# Side-chain swaps in an antibody Fv against a transcriptional regulator

Target, a transcriptional regulator: MCCLLDALSETQGEWRHGYDLMKATGLLSGTLYPLLMRMTEQGLVEAEWREPAQPGRPARHAYRLTSAGTALARDLAGSAPGQPFKGALA

Starting Fv, with sequential numbering along the heavy (H:) and light (L:) chains: VH: EVQLQESGAELVRPGTSVKMSCKAAGYTFDNDIIGWVKQRPGHGLEWIGDIFLPDGSTNYNEKFKGKATLTADTSSSTAYMQLSSLTSEDSALYYCARGDFDSLGIFEYWGQGTLVTVSA VL: DIVMTQSPASLSASVGETVTITCRASENINNLLTWYQQKQGKSPQLLVYNAKYLYEGVPSRFSGSGSGTQFSLKINSLQPEDFGSYYCQHLYFYPKTFGTGTKLEIK

All structures and binding outcomes here were predicted by computation, not measured.

## 1. H:L104W

H:L104, in CDR-H3, lay against Y33, W49 and H61 of the target, whose residues carry no prefix. Relative to the starting design, the H:L104W variant had lower predicted affinity. It could not be placed reliably, perhaps because the indole was too bulky for this aromatic pocket.

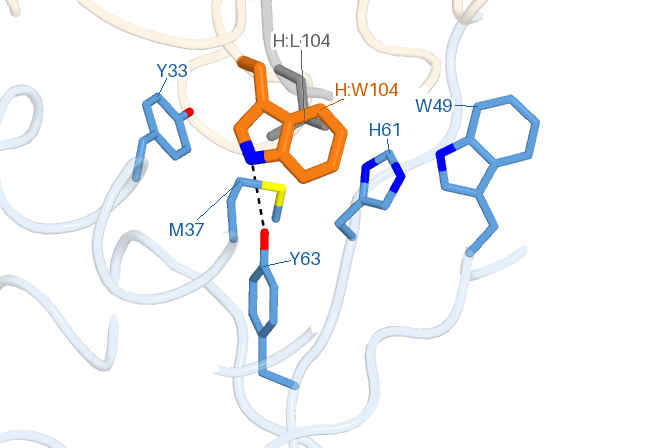
H:L104W near Y33, W49 and H61, with the old side chain gray, the new one orange and target residues blue. Only one of the repeated predictions is pictured each time, with dashes for its possible hydrogen bonds; the description keeps to bonds found in a majority of the models.

## 2. H:S103E/L:Y55E/L:F93P

H:S103 hydrogen-bonded to the A59 backbone, L:Y55 rested on P58, and L:F93 on P34. Against the current lead, still the starting design, the triple variant lost heavily on predicted affinity. Its binding mode was uncertain. Removing both aromatic rings from their proline partners may have been costly, but no swap was isolated.

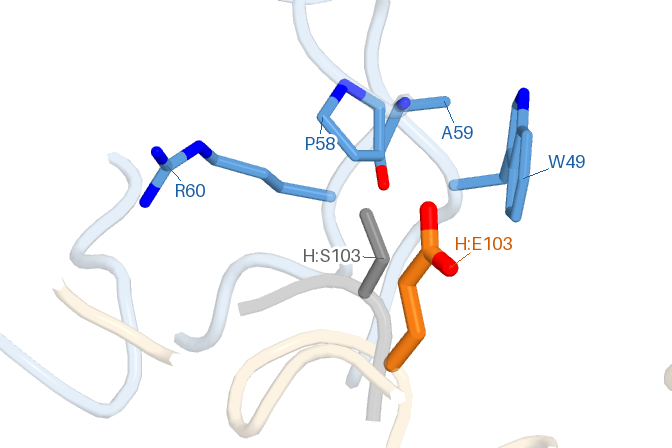
H:S103E beside P58, A59 and R60.

## 3. H:L104K

The leucine among Y33, W49 and H61 was changed to lysine. What followed for predicted binding was impairment. No dependable structure emerged; burying a charge among these rings was probably unfavorable.

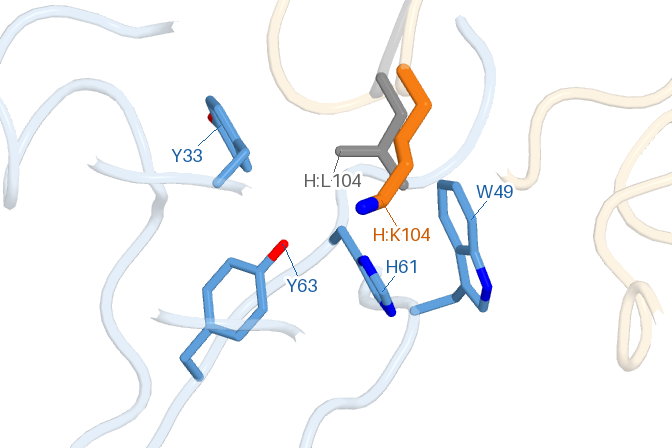
H:L104K with Y33, W49 and H61.

## 4. L:Y49W

The framework residue L:Y49 lay against P58 and A59. Swapping it for tryptophan had no clear effect on predicted binding, and the lead stayed. The larger ring kept both contacts and reached the target's W49, suggesting spare room but little to gain by filling it.

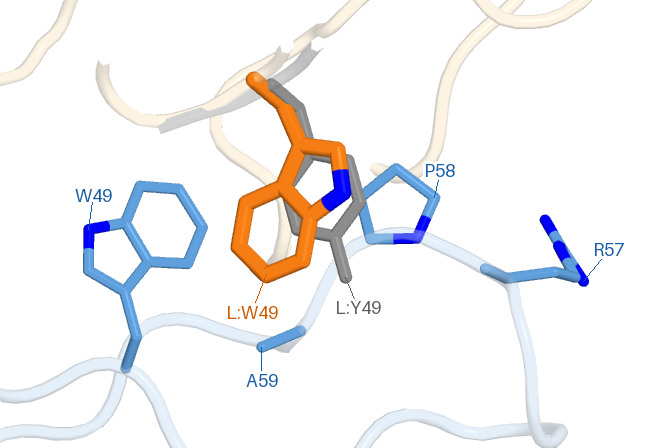
L:Y49W beside W49, P58 and A59.

## 5. H:D30E/H:E108D/L:F93D

H:D30 grazed Y19, H:E108 formed a salt bridge with R57 and touched P58, and L:F93 rested on P34. The variant had higher predicted affinity and became the current lead.

The shorter H:D108 kept both interactions, H:E30 made no lasting contact, and L:D93 only brushed P34. Elsewhere, H:R98 settled against R57, the H:F101 backbone bonded to Y33, and L:L32 met M37. The gain may have come from this resettling and could not be assigned to one swap.

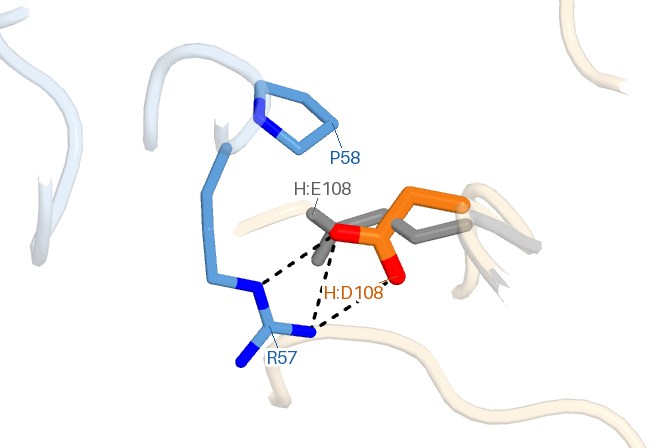
H:E108D with R57 and P58.

## 6. H:R98Q/H:G99D/H:D108W

All three CDR-H3 positions bordered R57: H:R98 lay against it despite their like charges, H:G99 grazed it, and H:D108 formed the salt bridge. Against the current lead, this variant lost by a wide margin on predicted affinity. Its placement was unreliable. Losing the salt bridge, or a glycine that may have shaped the loop, could each have contributed.

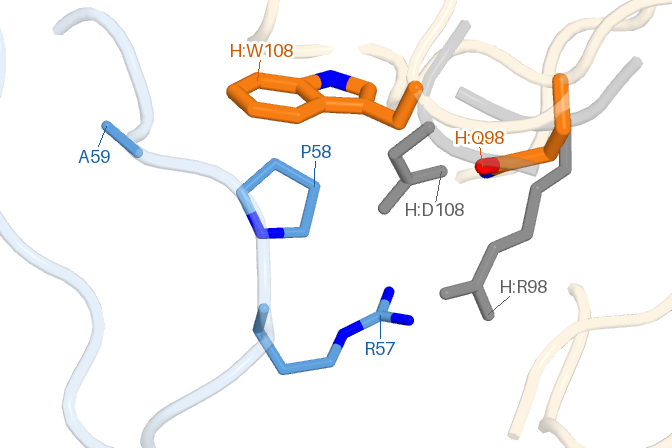
H:D108W and H:R98Q near R57, P58 and A59.

## 7. H:D102E/L:Y49S/L:Y55L

H:D102 touched H17 and R60 and hydrogen-bonded to the backbones of G18, Y19 and H61. The two tyrosines covered the G56–A59 loop. The swaps brought no net change in predicted binding and were not kept.

H:E102 preserved the bonding network and added packing on Y19, while L:S49 and L:L55 nearly lost touch with the target. Either the tyrosines contributed modestly, or gains elsewhere, including a bond from H:S57 to S29, offset their removal.

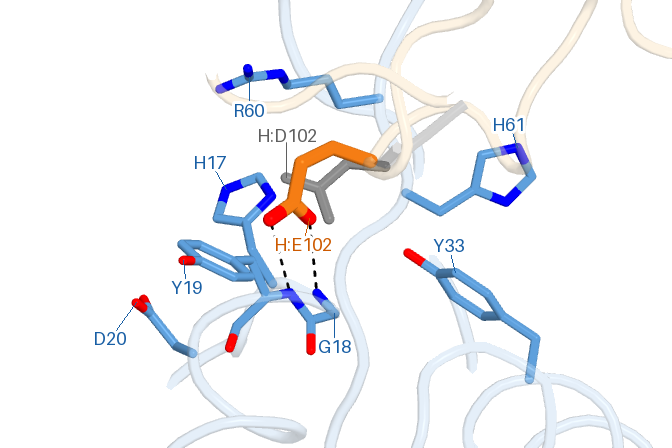
H:D102E among H17, G18, Y19, R60 and H61.

## 8. H:R98D/H:D102T/L:N31I

H:R98 lay against R57, H:D102 held its backbone bonds, and L:N31 had no regular target partner. Together, the swaps greatly weakened predicted binding. No trustworthy complex resulted. Threonine, short and uncharged, probably could not replace the carboxylate at the start of the G18 helix, although the other swaps may have shared the blame.

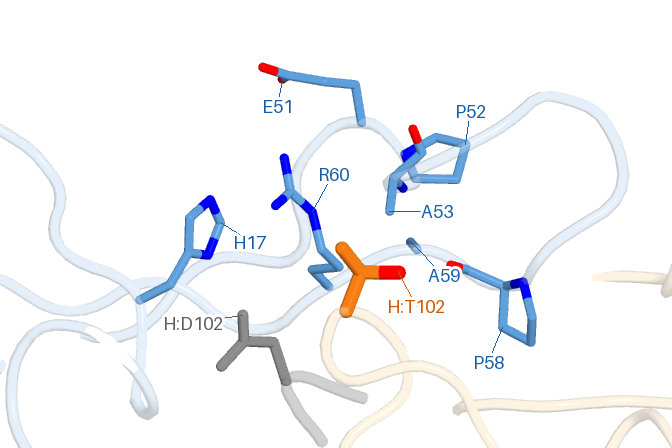
H:D102T near H17, A59 and R60, with the variant superimposed on the earlier design's pose.

## 9. H:S57D/H:D100W/H:D108Y

H:S57, in CDR-H2, skimmed L28 and S29; H:D100 touched R60; and H:D108 paired with R57. The variant's predicted affinity was lower than the current lead's.

H:D57 reached L28 and the G30 backbone, while H:N59 lost its bonds to S29 and G30. H:W100 lay against R57 and R60, and H:Y108 replaced the salt bridge with a hydrogen bond. Removing two acids beside these arginines plausibly cost more than the aromatic packing returned.

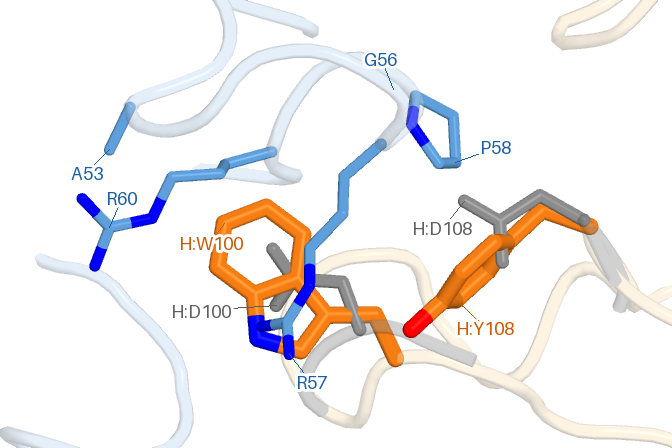
H:D100W and H:D108Y with R57, P58 and R60.

## 10. H:F29I/H:F52L/L:Y92F

H:F29 made no sustained target contact, H:F52 covered Y19 and M22, and L:Y92 touched M37 and hydrogen-bonded to E41. This variant won on predicted affinity and became the current lead.

H:L52 kept both partners, so that patch apparently needed no aromatic ring. L:F92 lay against M37 and E41 without the hydrogen bond, and H:I29 stayed off the target. The contacts did not explain the gain.

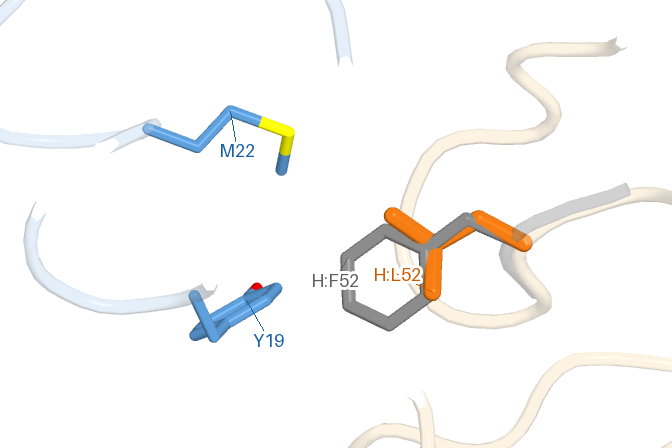
H:F52L against Y19 and M22.

## 11. H:S57D

In the current lead, H:S57 had no persistent target contact. It alone was changed, to aspartate. Predicted binding was enhanced, and the swap was carried forward.

H:D57 lay against L28 and bonded to both the side chain and backbone of S29, while nearby H:D55 engaged Y19. The carboxylate probably offered acceptors that serine was too short to supply. The loss in trial 9 therefore likely arose from the accompanying swaps, although the background also differed.

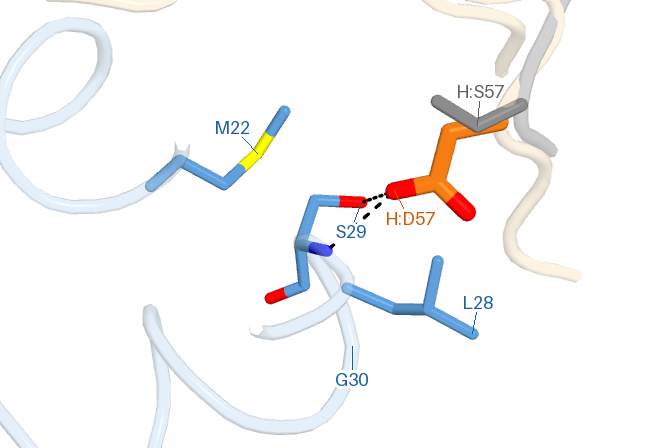
H:S57D beside L28, S29 and G30.

## 12. H:S103R/H:D108I/L:N30S

H:S103 bonded to the P58 and A59 backbones, H:D108 paired with R57, and L:N30 grazed E41. The combination weakened predicted binding.

H:R103 kept the P58 bond but brought a positive charge close to R60. H:I108 retained only P58, H:D32 also lost its salt bridge to R57, and L:S30 made no stable contact. Although H:D102 gained a salt bridge with R60, the added positive charge probably suited this basic loop poorly.

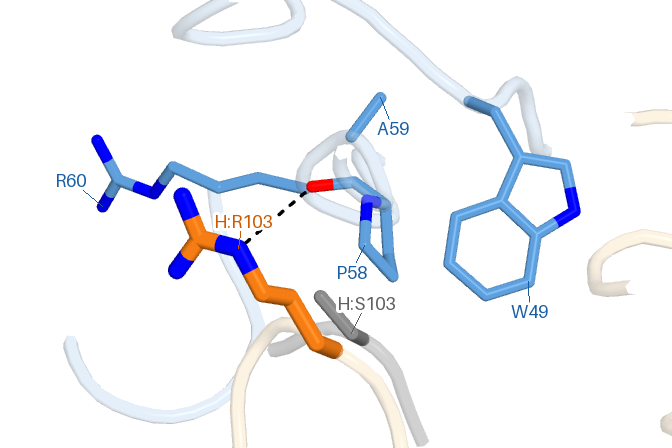
H:S103R near P58, A59 and R60.

## 13. H:T28D/H:N31L/L:K96R

In CDR-H1, the H:T28 backbone bonded to Q54 and H:N31 touched Y19; in CDR-L3, L:K96 lay against Y33. The variant had higher predicted affinity and became the current lead.

H:D28 kept the backbone bond, and H:L31 offered Y19 a nonpolar surface. L:R96 only brushed Y33, which instead gained packing and a hydrogen bond from H:F101. Better seating of that phenylalanine may have helped, but this trial did not separate the swaps.

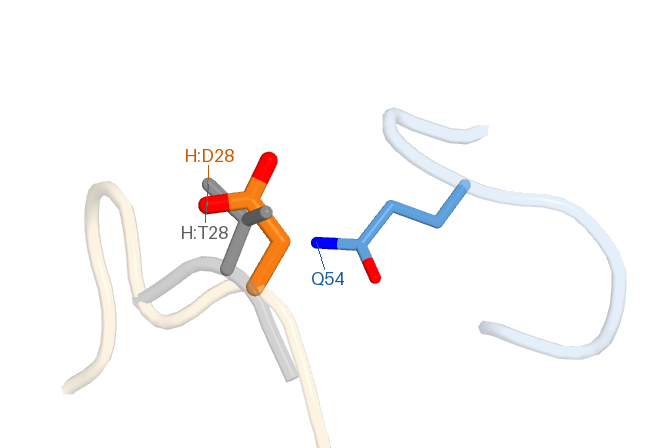
H:T28D with Q54.

## 14. H:L31P/H:F101L/H:L104F

H:L31 touched Y19, H:F101 spanned G18, Y19, M22, S29 and Y33, and H:L104 sat among Y33, M37, W49 and H61. Against the current lead, the variant lost heavily on predicted affinity.

H:P31 still met Y19, but H:L101 kept only S29 and Y33, and H:F104 only M37 and H61. H:I106 and L:N50 also lost W49. The hydrophobic center of the interface appeared to have loosened.

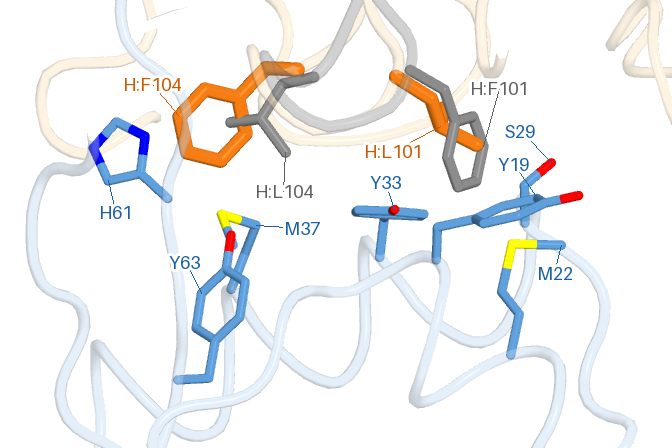
H:F101L and H:L104F among Y19, M22, Y33, M37 and H61.

## 15. L:R96K

L:R96, which only brushed Y33, was returned to lysine. This impaired predicted binding, so arginine was retained.

The lysine made no lasting target contact, H:F101 lost G18, and L:Y49 lost W49 and its bond to A59. Since the charge was unchanged, arginine may have helped indirectly by positioning its neighbors, and it probably contributed to the gain in trial 13.

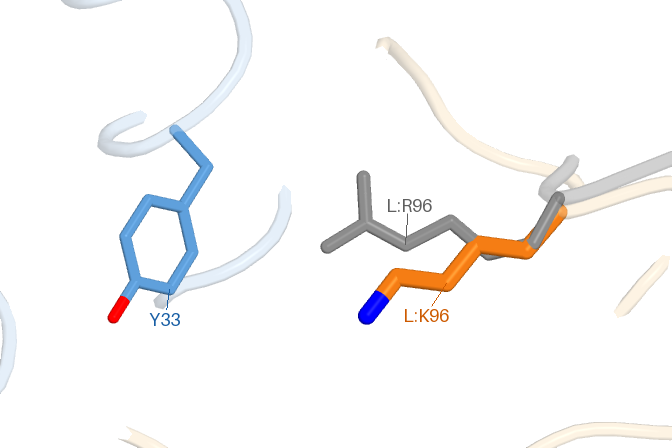
L:R96K beside Y33.

## 16. H:L31W/H:F101W/L:D93L

H:L31 touched Y19, and H:F101 lay between Y19 and Y33. L:D93 by now rested on P34 and formed a salt bridge with R38. The swaps greatly weakened predicted binding.

H:W31 kept Y19, while H:W101 lost G18 and the bond to Y33. L:L93 kept P34 but gave up the salt bridge. Crowding around Y19 and the lost charge pair were both plausible causes.

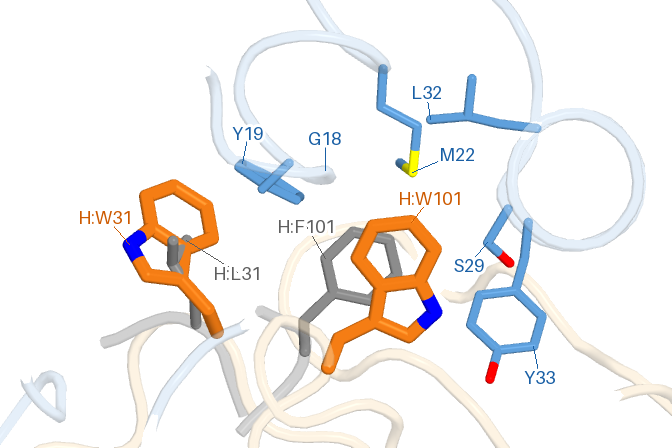
H:F101W and H:L31W near G18, Y19, M22 and Y33.

## 17. H:L104F

H:L104, among Y33, M37, W49 and H61, was swapped for phenylalanine on its own. Predicted affinity was far lower than the current lead's.

The ring reached Y63 but lost W49, as did H:I106. This swap alone could thus have accounted for much of the loss in trial 14. With tryptophan and lysine also disfavored, the pocket seemed to require leucine's compact, nonpolar shape.

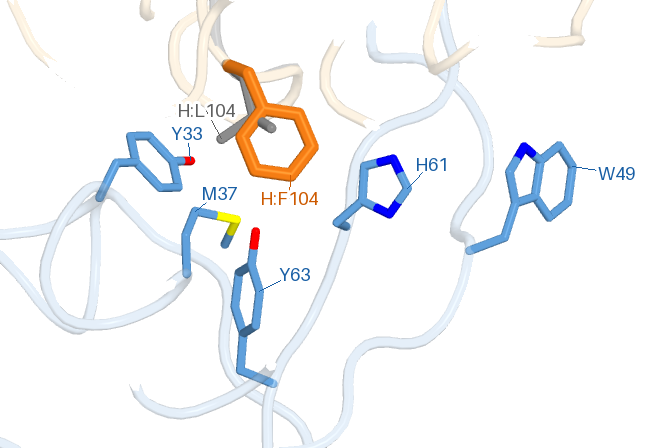
H:L104F among Y33, M37, W49, H61 and Y63.

## The best design and what the predictions favored

The lead from trial 13 was best overall, with a confidently modelled interface and much stronger predicted binding than the start. It carried the swaps from trials 5, 10, 11 and 13.

Final Fv: VH: EVQLQESGAELVRPGTSVKMSCKAAGYDIELDIIGWVKQRPGHGLEWIGDILLPDGDTNYNEKFKGKATLTADTSSSTAYMQLSSLTSEDSALYYCARGDFDSLGIFDYWGQGTLVTVSA VL: DIVMTQSPASLSASVGETVTITCRASENINNLLTWYQQKQGKSPQLLVYNAKYLYEGVPSRFSGSGSGTQFSLKINSLQPEDFGSYYCQHLFDYPRTFGTGTKLEIK

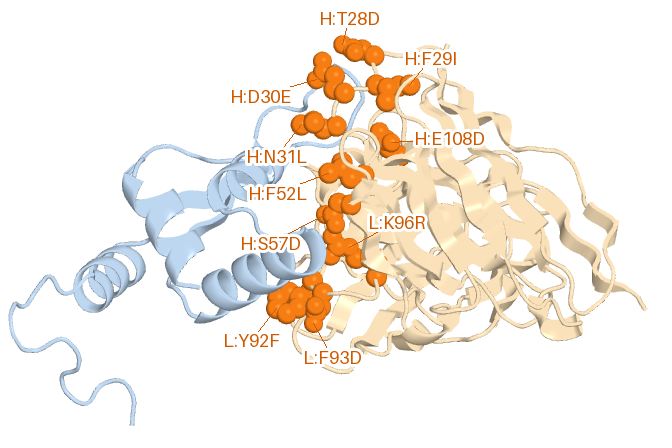
The final complex, with the target pale blue, the binder pale orange and side chains that differ from the start as orange spheres.

The predictions favored a closely fitted CDR-H3: leucine at H:104 among Y33, M37, W49 and H61, phenylalanine at H:101 between Y19 and Y33, and an acid at H:102 facing the G18–Y19 backbone. Around this center they favored acids at H:57 for S29, H:108 for R57 and L:93 for R38, leucines at H:31 and H:52 against Y19, and arginine over lysine at L:96. Only the preferences at H:104, H:57 and L:96 rested on single swaps; the rest were inferred from combinations. L:49 was comparatively tolerant.

They argued against aromatic or positively charged residues at H:104 and, less directly, against resizing H:F101, removing the acids that faced the target's arginines, or adding positive charge beside R60.